# Designing a minibinder against a Hyphomicrobium alpha/beta hydrolase

The target is an alpha/beta hydrolase from Hyphomicrobium.

Target sequence: MATTLLVPGLDGGGEGHWLSWFEATIPDTRRMAPPDCKNLDLSEWSALVRWHLQRSEDPVWIVAHGFGCLAAVRAAVDCADRVEGALLVAPFDPDNMRLAWMLPEEPLGFPAAIVASTNDPHMRLSKAAFWAGYWSCEFVNAGRAGGIDPAAGFGPWPDGRAIFHELQRSPAAIVRQLAGREAPHLSRAI

Starting minibinder sequence: SRRRFGGDLEVRVRIFDRSPTEREIEITIFSDGVEISFQKFRFLEDNVFSPEAEREAQEFIRDYAPEYFDRHGIDYRGYTLDIRRF

This is the structural model for those sequences.
């Protein structure tokens, strides 16, 4: 089973966060520490994600939250073959952040799912659905889940882990994993 | 981004209540009879039959196609909407 890279958002994904619960309950995880900078910079965040992707021997799963979703998507544009797939939880709306120009308007090149909320203060449900279409992600509306963060009650999150497990067992993900095992990744084998 | 006339636009919505707590909404968009988009959306609810779940589904269906057209630069005057439940 591939390593899982946990990519927090602006709140850092601290102790009471579902990301920390994932870290405690999913085997073989790696946590990205948010950049220590005074201003928000998608280029800096995405460069750190890319560094984590490139230092792994094998492609990894990504589980990201909020702004971390945008960083993960931006990083993956240049190294999709390093990504087994991605769970993108409550992504921030790139239009509201004025960052849409930095993000792809095409399929991501790996299996992915967006988990959205009807009352997310940073993303309208129809906008999340639109981005899921652009990126060819599966789409899950988690209902009235706010920002899917501790303030909305999201510490331990069994349903979220179930969604992640279902994504990992999807036909596209299985085919991708088998291809990696039987015909080593081109950048490593040849 | 460049805007273009959308032609005769049709939006077909299929609603599947997969369980008391899970609804799947499929939306297909046609322009001049040609499919230009197909997407599935899973809705996880406490009860898919509640008035609140129904309002949320209706609001999502109402909002989705205009968002799609606007972001793709498709200029439209209106579209037909065909909703079926299963």
């Amino acid at each position: 089973m591939a390593t899982t890279l946990l990519v927090p958002g602006l709140d850092g994904g601290g102790e009471g966060h579902w990301l920390s619960w994932f870290e405690a309950t999913i085997p073989d995880t790696r946590r990205m520490a948010p950049p220590d900078c005074k201003n928000l910079d998608l280029s800096e965040w995405s460069a750190l994600v890319r560094w984590h992707l490139q230092r792994s021997e094998d492609p990894v799963w990504i589980v990201a939250h909020g702004f971390g979703c945008l960083a993960a998507v931006r990083a993956a544009v240049d190294c999709a073959d390093r990504v087994e797939g991605a769970l993108l939880v409550a992504p921030f709306d790139p239009d509201n952040m004025r960052l849409a120009w930095m993000l792809p308007e095409e399929p991501l090149g790996f299996p992915a799912a967006i988990v959205a909320s009807t009352n997310d203060p940073h993303m309208r449900l129809s906008k999340a659905a639109f981005w899921a279409g652009y990126w060819s992600c599966e789409f899950v509306n988690a209902g009235r889940a706010g920002g899917i963060d501790p303030a909305a009650g999201f510490g331990p999150w069994p349903d979220g882990r179930a969604i992640f497990h279902e994504l990992q067992r999807s036909p596209a993900a299985i085919v991708r994993q088998l291809a990696g095992r039987e015909a080593p990744h081109l950048s490593r084998a040849i | 981004s460049r805007r273009r006339f959308g032609g005769d636009l049709e939006v077909r919505v299929r609603i599947f209540d997969r369980s008391p707590t899970e609804r799947e909404i499929e939306i297909t968009i046609f322009s001049d009879g040609v499919e230009i988009s197909f997407q599935k959306f899973r809705f996880l609810e406490d009860n898919v039959f509640s008035p609140e779940a129904e309002r949320e589904a209706q609001e999502f269906i109402r909002d989705y196609a205009p968002e799609y057209f606007d972001r793709h630069g498709i200029d439209y005057r209106g579209y037909t909407l065909d909703i079926r439940r299963f």

All structures and binding effects here are computed, and none comes from an experiment.

## Strand 3 and the N-terminal loop

Q: What happens when the binder's strand 3 receives F41W/F43N?

A: The mutant is predicted to bind far worse, so the starting design stays. F41 lay against the target's A129 and F139, and F43 against its L125 and N141. With one ring enlarged and the other replaced by a small polar group, no reliable bound arrangement emerges. Either substitution, or both, could be responsible.

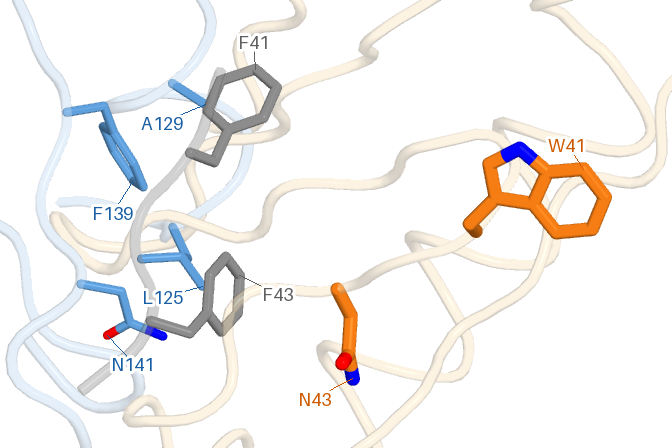
F41W/F43N laid onto the earlier design's pose near target L125, A129, F139 and N141, with old side chains gray, new ones orange and target residues blue. Each close-up shows one of several predicted models, with close polar atoms joined by dashes; the text goes by what most predictions agree on, which may be fewer bonds.

Q: How does L44N, further along that strand, fare?

A: It is predicted to be strongly deleterious and is dropped. The binder's L44 rested on target V140 and formed a backbone hydrogen bond with N141, whereas the mutant cannot be placed with confidence. Asparagine keeps the backbone groups, so the likely loss is leucine's nonpolar fit against the valine.

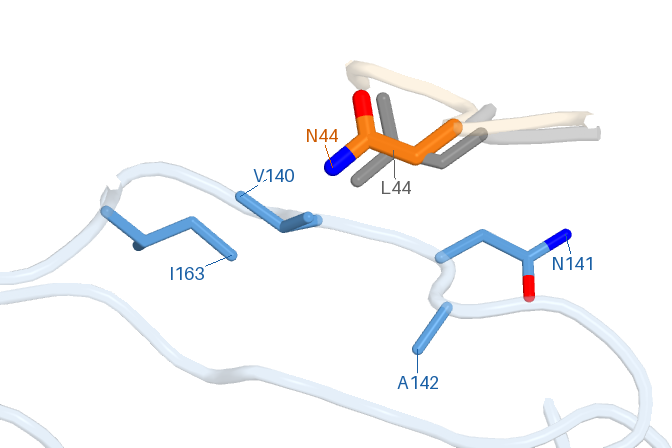
L44N with target V140, N141, A142 and I163.

Q: What comes of F5P/F38H, in a binder loop and strand 3?

A: This mutant is predicted to bind better and becomes the best design so far. Neither position touches the target consistently, before or after, although the binder's Q39 now packs against target G133. The contacts do not really explain the gain, and neither substitution can be credited alone.

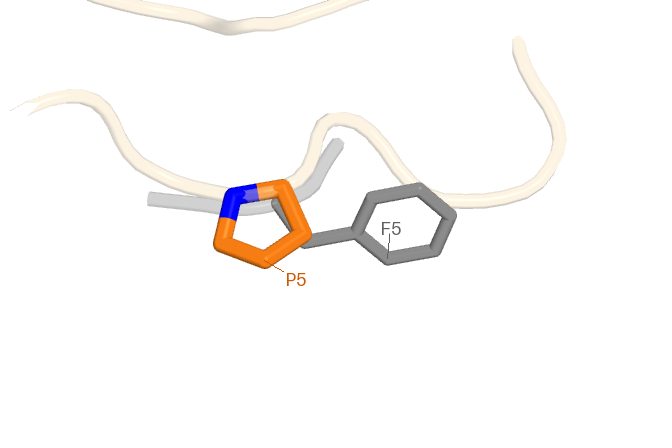
F5P, with no target residue close enough to be drawn.

## Helix 1 and the strand pairing

Q: What does R71S do in the binder's helix 1?

A: Predicted binding improves, and the substitution is kept. Arginine made salt bridges with target D95 and E105 and lay against F130 and W131. Serine retains the F130 contact and hydrogen-bonds to target K127, while the binder's F60 loses touch with target S126. A compact, neutral polar group may suit the space beside positively charged K127 better than a long cation, even at the cost of salt bridges.

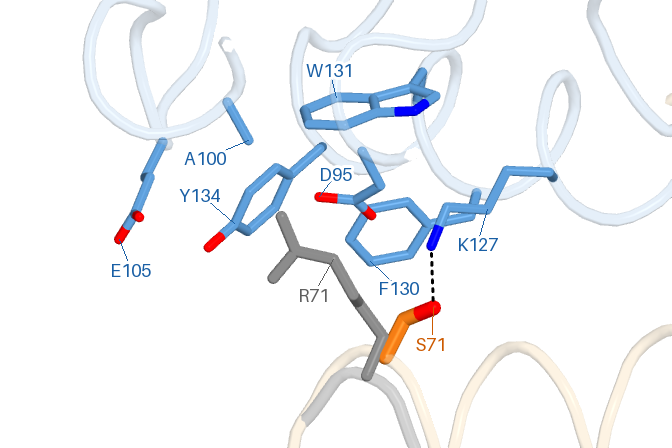
R71S with target D95, A100, E105, K127, F130, W131 and Y134.

Q: Back on strand 3, what is the effect of L44F?

A: The mutant is predicted to bind far worse and is set aside. Leucine's packing on target V140 and backbone bond to N141 give way to an uncertain placement of the binder. Phenylalanine is also hydrophobic, which suggests that size and shape matter here too.

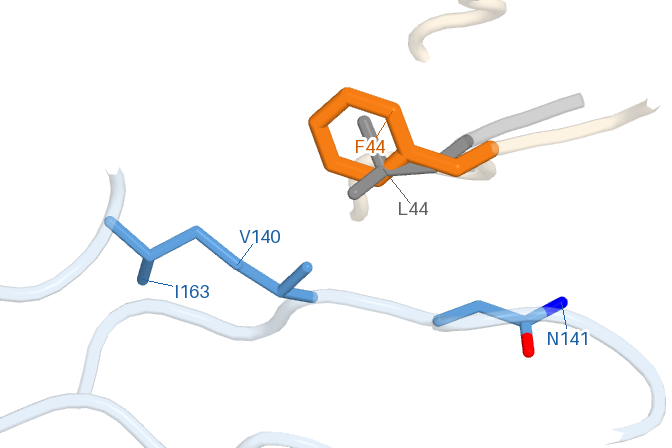
L44F with target V140, N141 and I163.

Q: How does Q39R, in the same strand, compare with the best design so far?

A: It is predicted to bind worse, so glutamine stays. Q39 sat against G133 in a target helix. Arginine instead lies on target A132 and hydrogen-bonds to the backbone of C137. That bond may not repay the lost fit at G133 or the cost of holding a long, charged side chain in place.

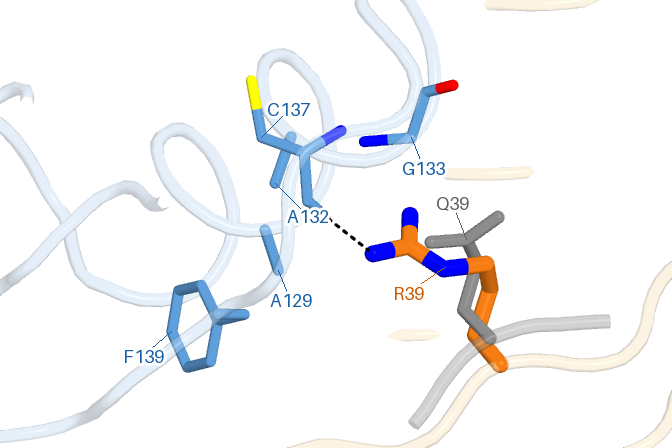
Q39R with target A129, A132, G133, C137 and F139.

Q: And L44T?

A: A large deleterious effect is predicted, and leucine is retained. Where L44 engaged target V140 and N141, the threonine mutant yields no trustworthy complex. Threonine generally suits strands, but it is short and partly polar. Taken with asparagine and phenylalanine, it points to a need for leucine's particular nonpolar shape.

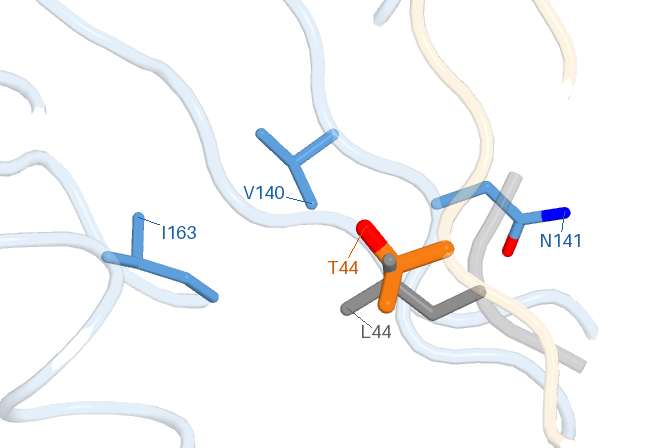
L44T with target V140, N141 and I163.

Q: What follows from H72M in helix 1?

A: The substitution is predicted to be beneficial and joins the best design so far. At this stage histidine packed only on target F130, whereas methionine reaches both F130 and Y134. The binder's Y68 also settles onto F130, and its E67 gains a hydrogen bond to target S126. A flexible, nonpolar side chain probably fits this aromatic patch more closely than the polar histidine ring.

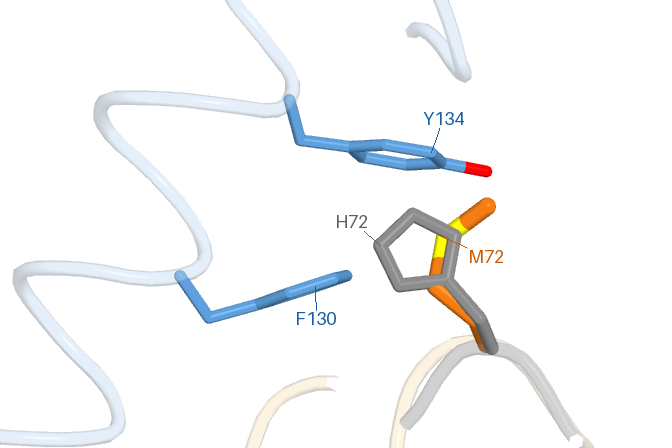
H72M with target F130 and Y134.

Q: What does R42Y change in strand 3?

A: Predicted binding is about the same, and R42 remains. Tyrosine preserves the backbone hydrogen bonds with target F139 and N141 and the packing on V140, but loses the salt bridge to E166. The binder's R4, S71 and M72 also pick up contacts with the target's tail, at S187, R188 and L186 respectively. The salt bridge seems dispensable, unless these additions mask its loss.

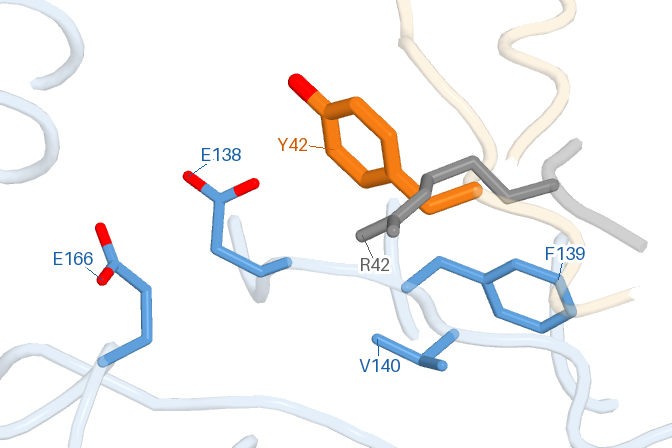
R42Y with target E138, F139, V140 and E166.

## Helix 1 and the neighbouring strands

Q: How does the charge reversal E56K in helix 1 turn out?

A: The mutant is predicted to bind far worse and is discarded. Glutamate packed against target T118, while lysine only grazes N141 and G143. The binder's F43 also loses its contact with target L125. No salt bridge was at stake, so the penalty may come from disturbed packing that spreads to strand 3.

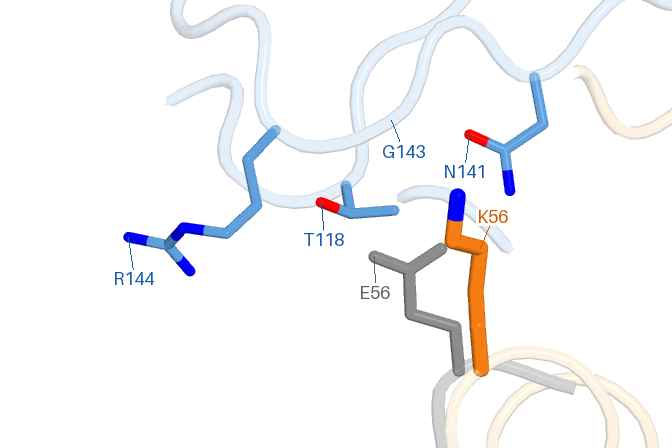
E56K with target T118, N141, G143 and R144.

Q: What about K40R in strand 3?

A: It is predicted to be neutral and is not adopted. Lysine and arginine carry the same charge and each only brushes target F139, leaving the interface much as it was.

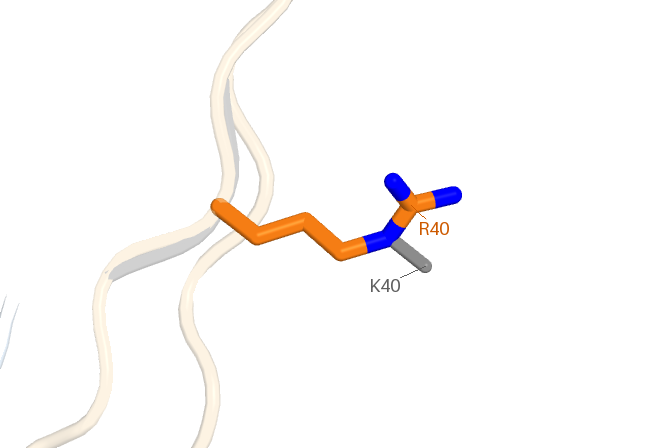
K40R, with no target residue near enough to show.

Q: What is the effect of E52R in helix 1?

A: Little change in binding is predicted, so E52 stays. Glutamate had no lasting contact with the target, and arginine brings a positive charge near target R144. Any repulsion appears small, perhaps because both side chains can move at the edge of the interface.

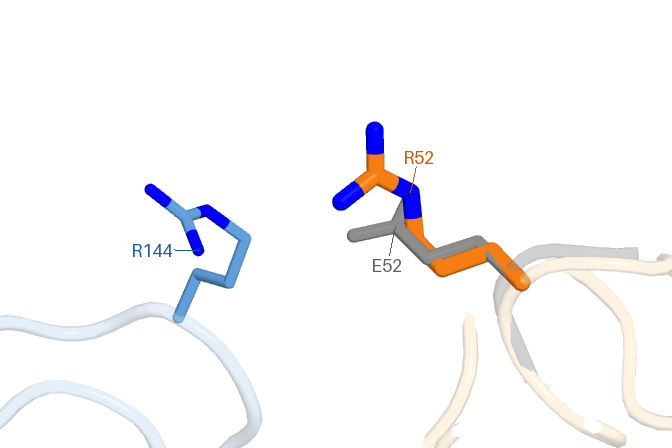
E52R with target R144.

Q: How does D63K, in the same helix, fare?

A: This substitution is predicted to be neutral and is left out. Aspartate and lysine both make only glancing contact with target S126, which may be why the sign of the charge matters so little.

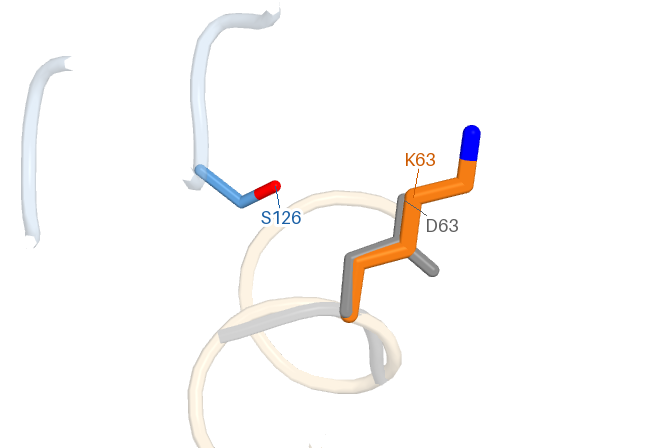
D63K with target S126.

Q: What happens when E67D shortens an acidic side chain in helix 1?

A: The mutant is predicted to bind about as well, and glutamate is retained. Aspartate keeps the salt bridge to target R124, the hydrogen bond to S126 and the packing on S126 and K127, but loses the salt bridge to K127. Meanwhile the binder's D63 pairs with R124 and its F60 regains S126, possibly offsetting that loss.

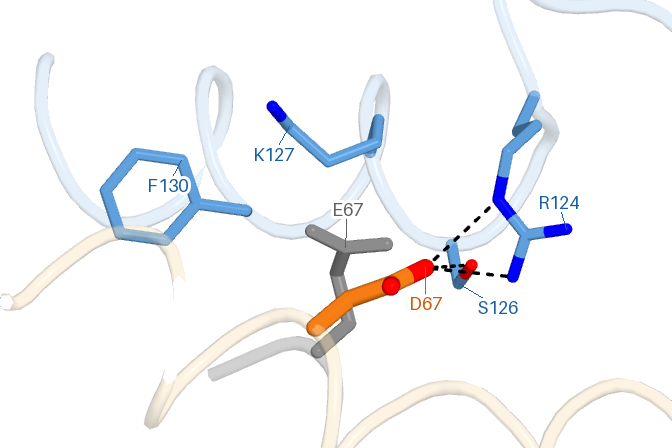
E67D with target R124, S126, K127 and F130.

Q: What does K40W do in strand 3?

A: The predicted effect is neutral, so lysine stays. Despite its bulk, tryptophan merely skims target F139, as lysine and arginine did. This side chain probably points away from the binding surface.

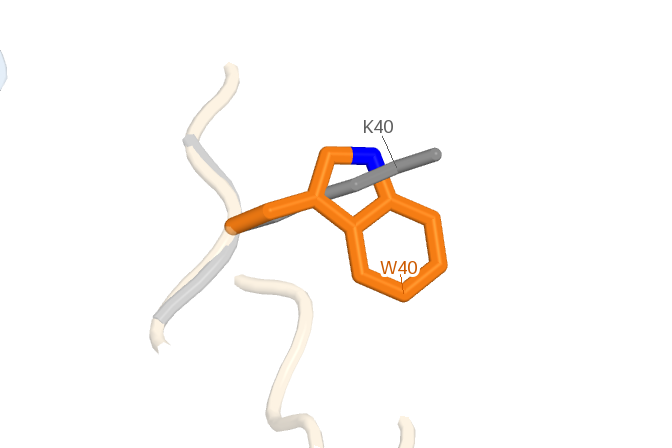
K40W, with no target residue within drawing range.

Q: What about F43W, further along the strand?

A: It is predicted to be deleterious and is not carried forward. Tryptophan keeps phenylalanine's contacts with target L125 and N141 and adds F139. Touching more of the target need not mean fitting it better, and the larger ring may crowd a site that phenylalanine already fills.

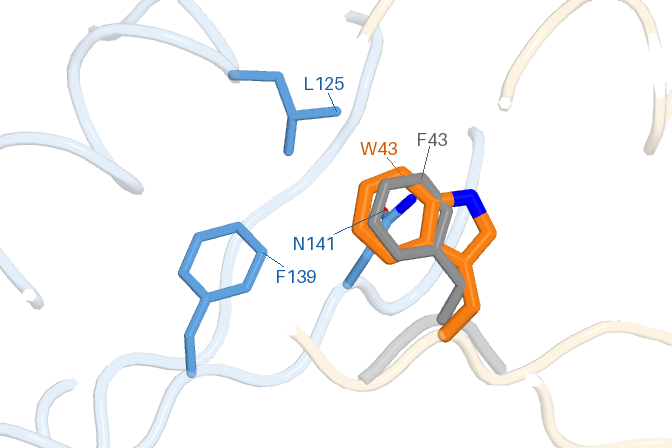
F43W with target L125, F139 and N141.

Q: How does S71N in helix 1 compare?

A: Binding is predicted to be essentially unchanged, and serine remains. Asparagine likewise hydrogen-bonds to target K127 and lies against F130. It adds packing on K127, while the binder's E67 loses its salt bridge to that lysine. The tie supports the idea that a compact, neutral polar residue suits this position.

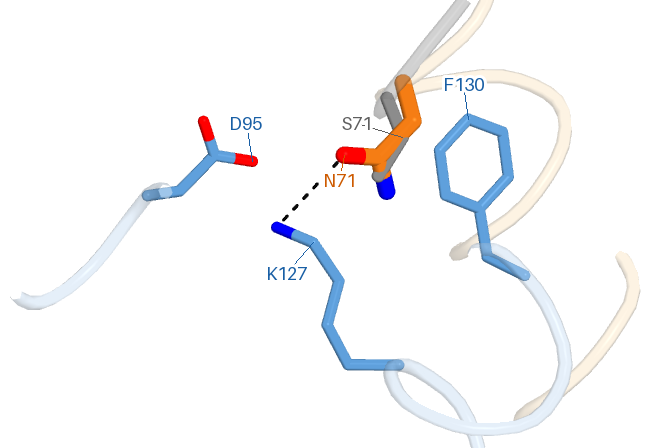
S71N with target D95, K127 and F130.

Q: What comes of R84E in the binder's strand 4?

A: The substitution is predicted to be neutral and is not kept. Neither arginine nor glutamate makes sustained contact with the target, so the reversal has no obvious route to affect the interface.

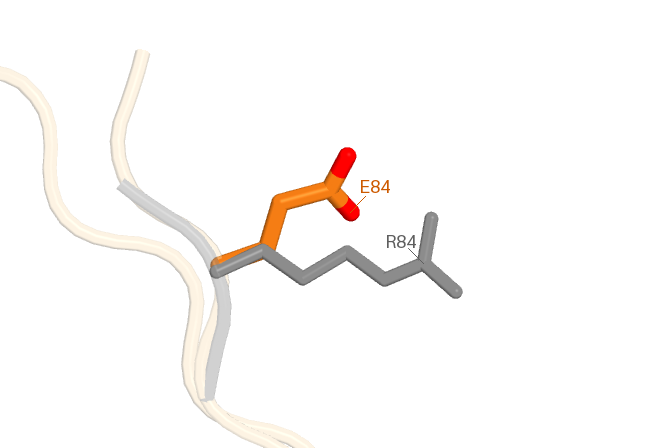
R84E, with no target residue close enough to appear.

## The whole interface

The best design overall carries F5P/F38H/R71S/H72M. It is predicted to bind far better than the starting design, and its interface is modelled with confidence.

Final sequence: SRRRPGGDLEVRVRIFDRSPTEREIEITIFSDGVEISHQKFRFLEDNVFSPEAEREAQEFIRDYAPEYFDSMGIDYRGYTLDIRRF

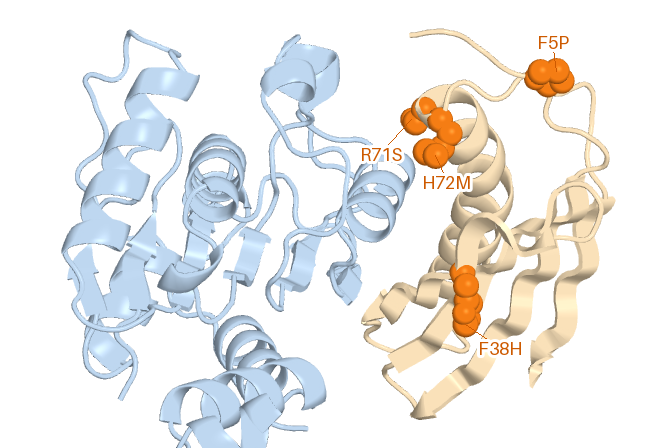
The final complex, with the target pale blue, the binder pale orange and the side chains that differ from the start as orange spheres.

The predictions favor a binder strand that pairs with the target's F139 to N141 strand through the backbone of positions 42 and 44. Binder position 42 accepts arginine or tyrosine, but position 44 favors leucine against target V140. Phenylalanines at binder positions 41 and 43 cover target A129, F139, L125 and N141, and glutamine at 39 rests on G133.

Along the binder's helix, the predictions favor keeping E56 against target T118. The binder's F60, Y64 and Y68, never substituted, cover target L125, A129 and F130. Either acid serves at binder position 67, beside target R124, S126 and K127. Position 71 favors serine or asparagine next to K127, and position 72 favors methionine against F130 and Y134. Binder positions 40, 52, 63 and 84 tolerate the changes tried, with no predicted gain.

The predictions argue against asparagine, threonine or phenylalanine at binder position 44, lysine at 56, arginine at 39 or 71, tryptophan at 43, and the F41W/F43N pair. On this surface they favor side chains that fit closely over those that simply add bulk or salt bridges.